An asparagine sits between a proline and a tyrosine in one helix of our target, with another tyrosine and an arginine about a turn away. Its amide can both donate and accept hydrogen bonds. The target is a winged helix-turn-helix domain-containing protein from Actinomycetota.

Target sequence: MTDFLQDQLQAMAARLKELKPLHEEYLKLERAKAALEGLDTPAKRGPGRPRGSASSGSGNGRRRRRRQGGTRAQQALAAVRQQPGVSVRELSEKLGVKHPNYMYRVMNELEGDGAVKKEGRGYVAA

The starting design is a helical minibinder of 89 residues: SKRRRLMRRLRRIMRIYAAEGIPFEMALRMLKSILAEKDPELFEGYKKFMEDEDRAEAFGEDYEEARKEGDKETMLETLMFMLDLIESQ

Computed backbone of the complex, before any changes:
Amino acid sequence: MTDFLQDQLQAMAARLKELKPLHEEYLKLERAKAALEGLDTPAKRGPGRPRGSASSGSGNGRRRRRRQGGTRAQQALAAVRQQPGVSVRELSEKLGVKHPNYMYRVMNELEGDGAVKKEGRGYVAA
Amino acid sequence: SKRRRLMRRLRRIMRIYAAEGIPFEMALRMLKSILAEKDPELFEGYKKFMEDEDRAEAFGEDYEEARKEGDKETMLETLMFMLDLIESQ
Repeated sequence: MTDFLQDQLQAMAARLKELKPLHEEYLKLERAKAALEGLDTPAKRGPGRPRGSASSGSGNGRRRRRRQGGTRAQQALAAVRQQPGVSVRELSEKLGVKHPNYMYRVMNELEGDGAVKKEGRGYVAA
Repeated sequence: SKRRRLMRRLRRIMRIYAAEGIPFEMALRMLKSILAEKDPELFEGYKKFMEDEDRAEAFGEDYEEARKEGDKETMLETLMFMLDLIESQ
């Protein structure tokens, strides 16, 4: 015969397990909210700019024509020539790139240099 | 300019989001809301970023994997590259 107290403890444990991810997200949001409120109170900052000294001259300055930069760009371009229409995911797999965002950055630079062109869901050599 | 100041503030907000481990979807919702209100041309860039569904999905997947691992640097780089693409479109 199951003790009714044991049944209540099991029910509470199950409910706590369901609530734990929500509580963790609540704490993250609470900290983020406090940090954002700090942006509205500039008196808390030290003199000068504390961080983010990289004023990204966003746009043209940062994307100025760079040659195919290191080995990954060369490998990606070769792969595109070998298989026209290859997707970024396929390129990531072929080159052993773990993070697709890096490959998207490589392809964005190749496209800006005129070496590749996006066609459909993949790339071809320009 | 107004746009440059907006992008600088957005980048500050994104640094906080990455540091605190905020989900990518929430960062997108915040970005959408601010751009739709403050800068219609940047909002068009946001919409163009989102229309490339394979890229948007890859950004979200890479961010969320990094978030699971506590890799704040990858989270931040993902958000910053997204902002750069939005600004350039």

Every structure and binding change here comes from computation, not from the lab. Each candidate is built on, and compared with, the best design so far, which we call the reference.

The first candidate changes E to S at position 20, in the binder's helix 1, and R to L at position 55, in helix 4. When it comes to this pair, predicted binding gets worse. Both substitutions remove a charge, but neither design has a reliable placement on the target, so contacts cannot explain the loss.

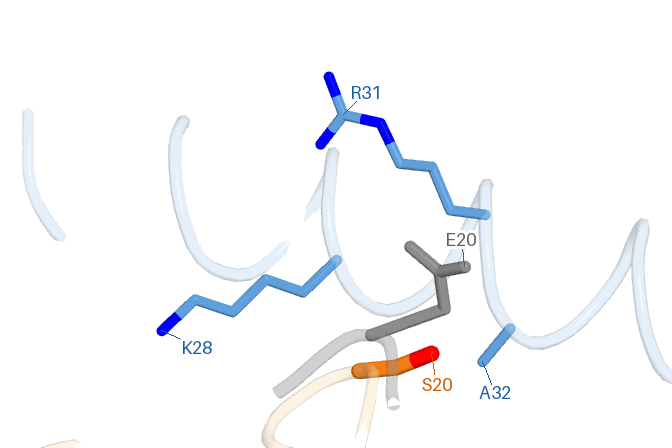
E to S at binder position 20 with target K28, R31 and A32, showing the old side chain in gray, the new one in orange and target residues in blue. Only one of the repeated predictions is pictured each time, with dashes for its possible hydrogen bonds; the text counts only contacts that most of the models share.

Changing F to Q at position 81, in helix 5, may render the binder less potent at binding the target, according to the prediction. An aromatic ring gives way to a flexible polar amide, though what either would touch is uncertain. The starting design remains the reference.

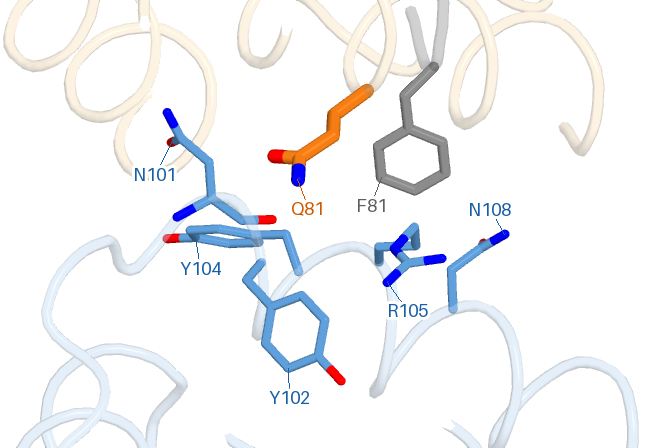
F to Q at binder position 81, with target N101, Y102, Y104, R105 and N108.

The variant with E to D at position 20 and E to R at position 57, in helix 4, is predicted to reduce affinity. One substitution shortens an acid and the other reverses a charge. With no dependable complex to inspect, we cannot blame either, and both are dropped.

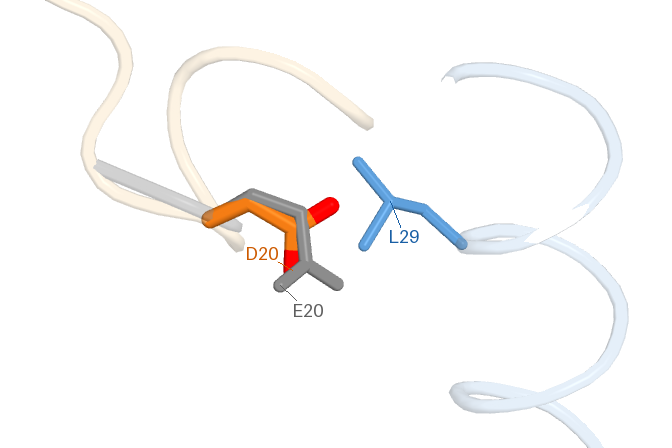
E to D at binder position 20 with target L29, the old binder laid onto the new pose.

Now, when it comes to D to V at position 54, in helix 4, modelled binding gets worse. Valine removes a negative charge and is generally a modest helix former. Either could matter, but the binder's placement is still unresolved. The aspartate stays.

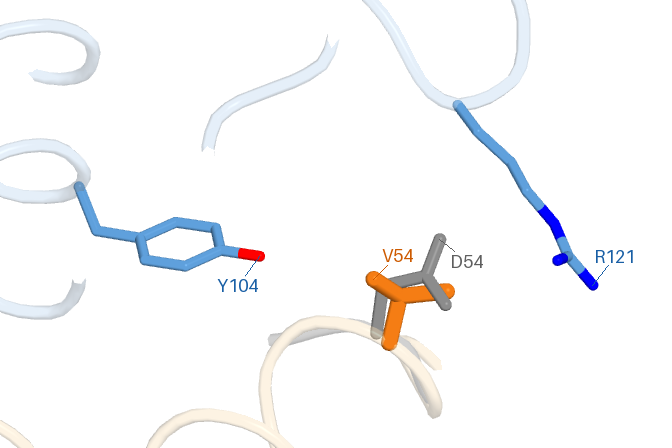
D to V at binder position 54, with target Y104 and R121.

Changing I to V at position 16, in helix 1, is expected to leave the binder about as potent as the reference. Trimming one carbon from this hydrophobic side chain produces no convincing binding mode, and the substitution is set aside.

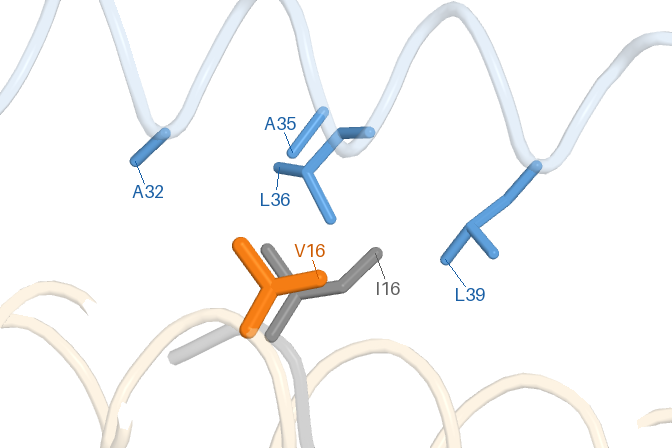
I to V at binder position 16, with target A32, A35, L36 and L39.

The variant with D to W at position 84, in helix 5, is computed to be roughly affinity-neutral. Replacing a small acid with a large aromatic is drastic chemistry, but a tie between two uncertain complexes says little about what the position prefers. The reference is unchanged.

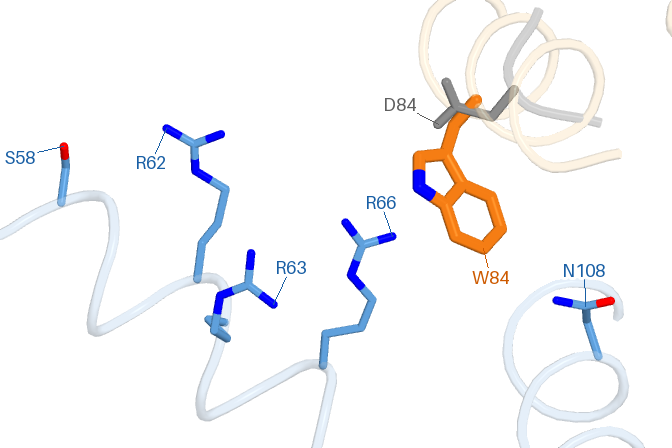
D to W at binder position 84, with target S58, R62, R63, R66 and N108.

With R to K at position 15, in helix 1, predicted binding stays about where it was. The positive charge is preserved, and the binder still has no well-defined place on the target. We keep the arginine.

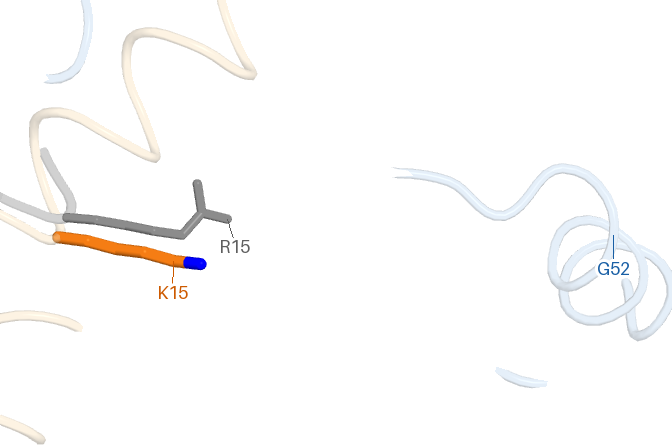
R to K at binder position 15, with target G52.

Changing L to I at position 85, in helix 5, is predicted to make the binder far more potent at binding the target. There is now a credible complex, in which I85 rests against target Y104, R105 and N108. An aliphatic side chain plausibly suits the tyrosine ring and the carbon stem of the arginine. Leucine offers much the same chemistry, however, so these contacts do not explain why moving one methyl branch matters so much here. This candidate becomes the reference.

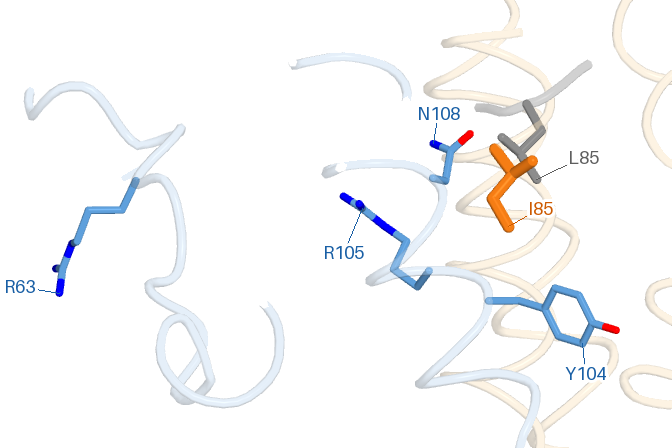
L to I at binder position 85, with target R63, Y104, R105 and N108.

The variant with R to Q at position 8, in helix 1, and T to G at position 78, in helix 5, is strongly affinity-reducing in the prediction. In the reference, binder R8 has no consistent partner on the target, while T78 lies against target N101 and hydrogen bonds to it. The candidate loses its reliable placement altogether. Glycine is the likelier culprit, since it removes the threonine side chain and tends to loosen helices, but the two substitutions are not tested apart. Neither is kept.

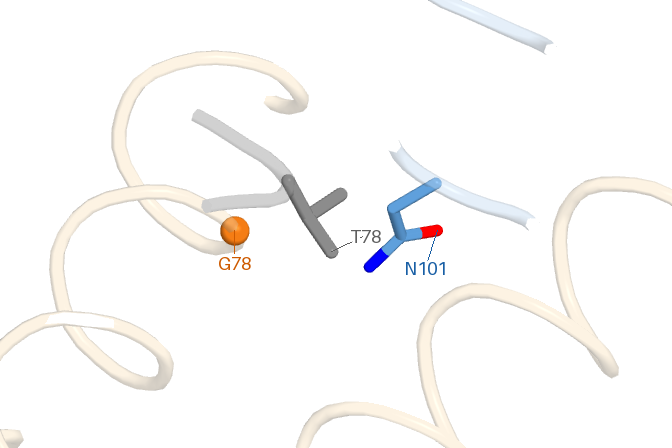
T to G at binder position 78, with target N101.

Now, when it comes to E to Q at position 73 and F to N at position 81, both in helix 5, predicted binding gets much better. Position 73 makes no lasting contact with the target in either form. Binder F81 lies against target N101, Y102 and R105, whereas N81 hydrogen bonds to N101 and R105 while still resting on the arginine.

A short amide may satisfy these polar neighbours in a way that a phenyl ring cannot, although the gain belongs to the pair. Glutamine at 81 fares worse than phenylalanine in the starting design, so an amide alone seems insufficient, and its reach or the surrounding sequence probably matters. Both substitutions enter the reference.

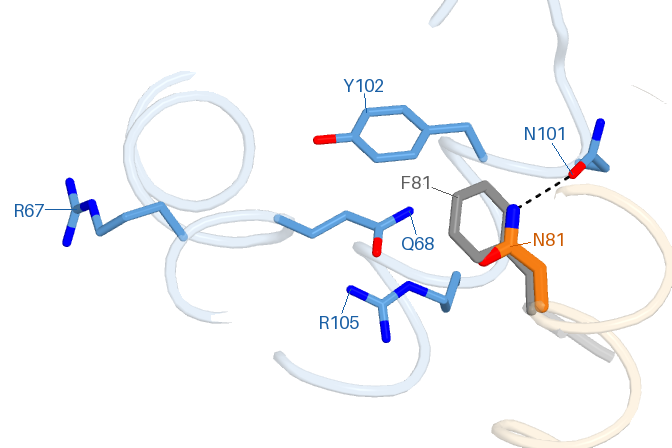
F to N at binder position 81, with target R67, Q68, N101, Y102 and R105.

Changing N to S at position 81 is expected to render the binder far less potent. Serine still touches target R105, but the hydrogen bonds to N101 and R105 are gone, and binder T78 also loses its bond to N101. Serine is probably too short to bridge the two target residues, and the effect on T78 suggests that these bonds support one another. N81 stays.

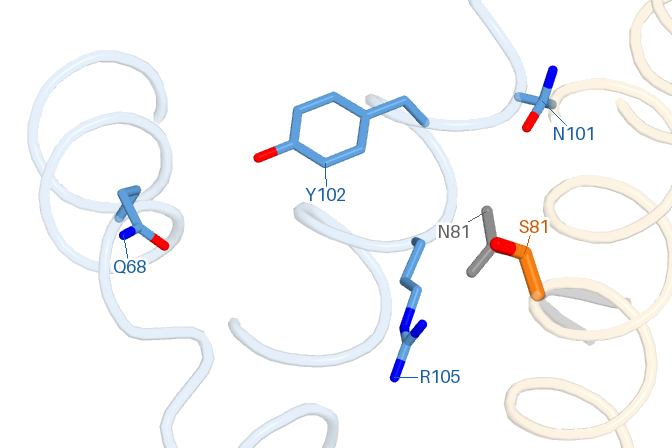
N to S at binder position 81, with target Q68, N101, Y102 and R105.

The variant with M to F at position 26, in helix 2, and I to L at position 85 is modelled as about affinity-neutral. Either hydrophobic residue at 26 touches target L29, and leucine at 85 meets target Y104, R105 and N108 just as isoleucine does. Undoing the earlier substitution at so little cost suggests that isoleucine's advantage depends on context. Perhaps the bonds from N81 now hold the helix in place, or F26 offsets a loss. The reference keeps M26 and I85.

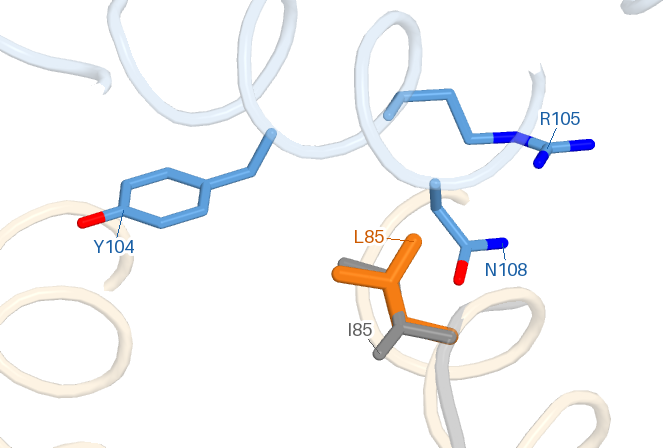
I to L at binder position 85, with target Y104, R105 and N108.

As for T to Q at position 74, in helix 5, computed binding stays roughly level. Both side chains lean on H99, in a loop of the target, and the longer glutamine finds no additional partner. The position appears to accept either polar residue, and T74 is retained.

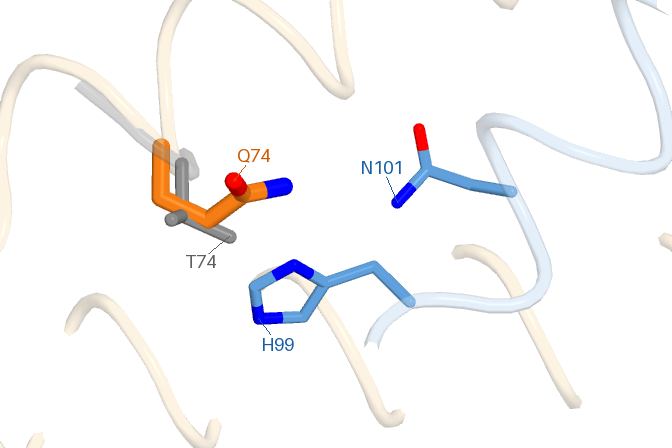
T to Q at binder position 74, with target H99 and N101.

Changing D to Y at position 52, in a binder loop, together with I to M at position 85 is predicted to make the binder less potent. D52 forms a salt bridge with target K118, while tyrosine touches K118 and Y104 without pairing charges. Methionine at 85 keeps the same neighbours as isoleucine but is more flexible. The lost salt bridge, looser packing or both could be responsible, and neither substitution is carried forward.

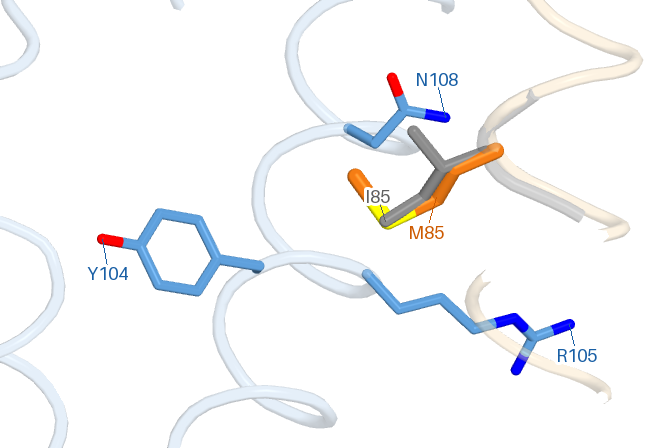
I to M at binder position 85, with target Y104, R105 and N108.

For the binder in complex with the target, I to L at position 16 is predicted to be an affinity-enhancing change. I16 sits against target A32, A35, L36 and L39. With leucine the binder shifts, and L16 meets target L19 instead. The move costs binder R9 its salt bridge with target D40, and binder R12 and I13 their contacts with target L39 and L36. Two leucines make a natural hydrophobic match, but with so much given up, the gain may reflect the new arrangement as a whole. This candidate becomes the reference.

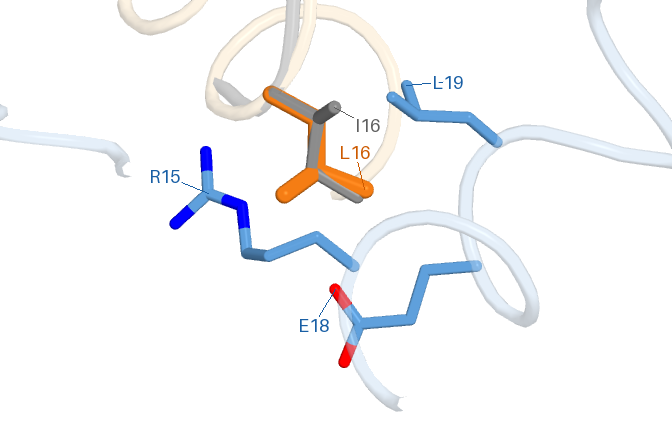
I to L at binder position 16 with target R15, E18 and L19, the old binder laid onto the new pose.

When it comes to E to H at position 20 and E to D at position 37, in helix 2, predicted binding stays about the same. Binder E20 forms a salt bridge with target R15, whereas histidine finds no regular partner, and position 37 has none before or after. The binder shifts again, so the salt bridge may be dispensable, or the new orientation may make up for it. The reference stands.

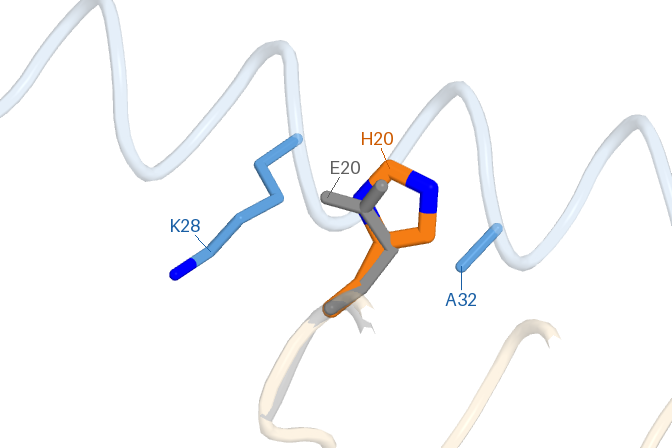
E to H at binder position 20 with target K28 and A32, the old binder laid onto the new pose.

The best design overall carries I to L at position 16, E to Q at position 73, F to N at position 81 and L to I at position 85. Its interface is confidently modelled, and it is predicted to bind far better than the starting design.

Final sequence: SKRRRLMRRLRRIMRLYAAEGIPFEMALRMLKSILAEKDPELFEGYKKFMEDEDRAEAFGEDYEEARKEGDKQTMLETLMNMLDIIESQ

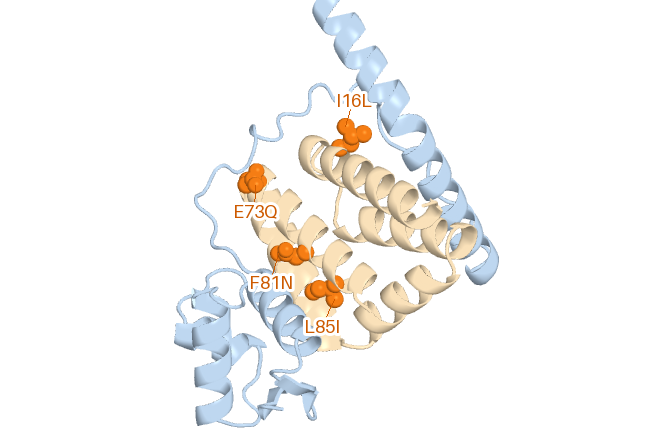
The whole final complex, with the target in pale blue, the binder in pale orange and the side chains that differ from the start as orange spheres.

So what does this target want? The predictions favor compact hydrogen-bonding side chains around target N101. Asparagine at binder position 81 has the clearest support, linking N101 to R105, while binder T78 and D62 also bond to N101. Beside this polar centre, they favor an aliphatic residue at 85 against target Y104, R105 and N108: isoleucine, or possibly leucine once N81 is present. Binder R55, A58 and F59 also cover Y104, D84 pairs with R105, S88 hydrogen bonds to N108, and either threonine or glutamine at 74 can meet H99.

Farther out, the predictions favor leucine at binder position 16 against target L19. The modelled complex also sets binder acids opposite target bases: D52 with K118, D54 with R121, E61 with R89 and the seemingly replaceable E20 with R15.

The clearest thing to avoid is shrinking position 81 to serine. Valine at 54 and glutamine at 81 are disfavored in the starting design. Glycine at 78, tyrosine at 52 and methionine at 85 also deserve caution, though each is seen only as half of a pair that weakens predicted binding.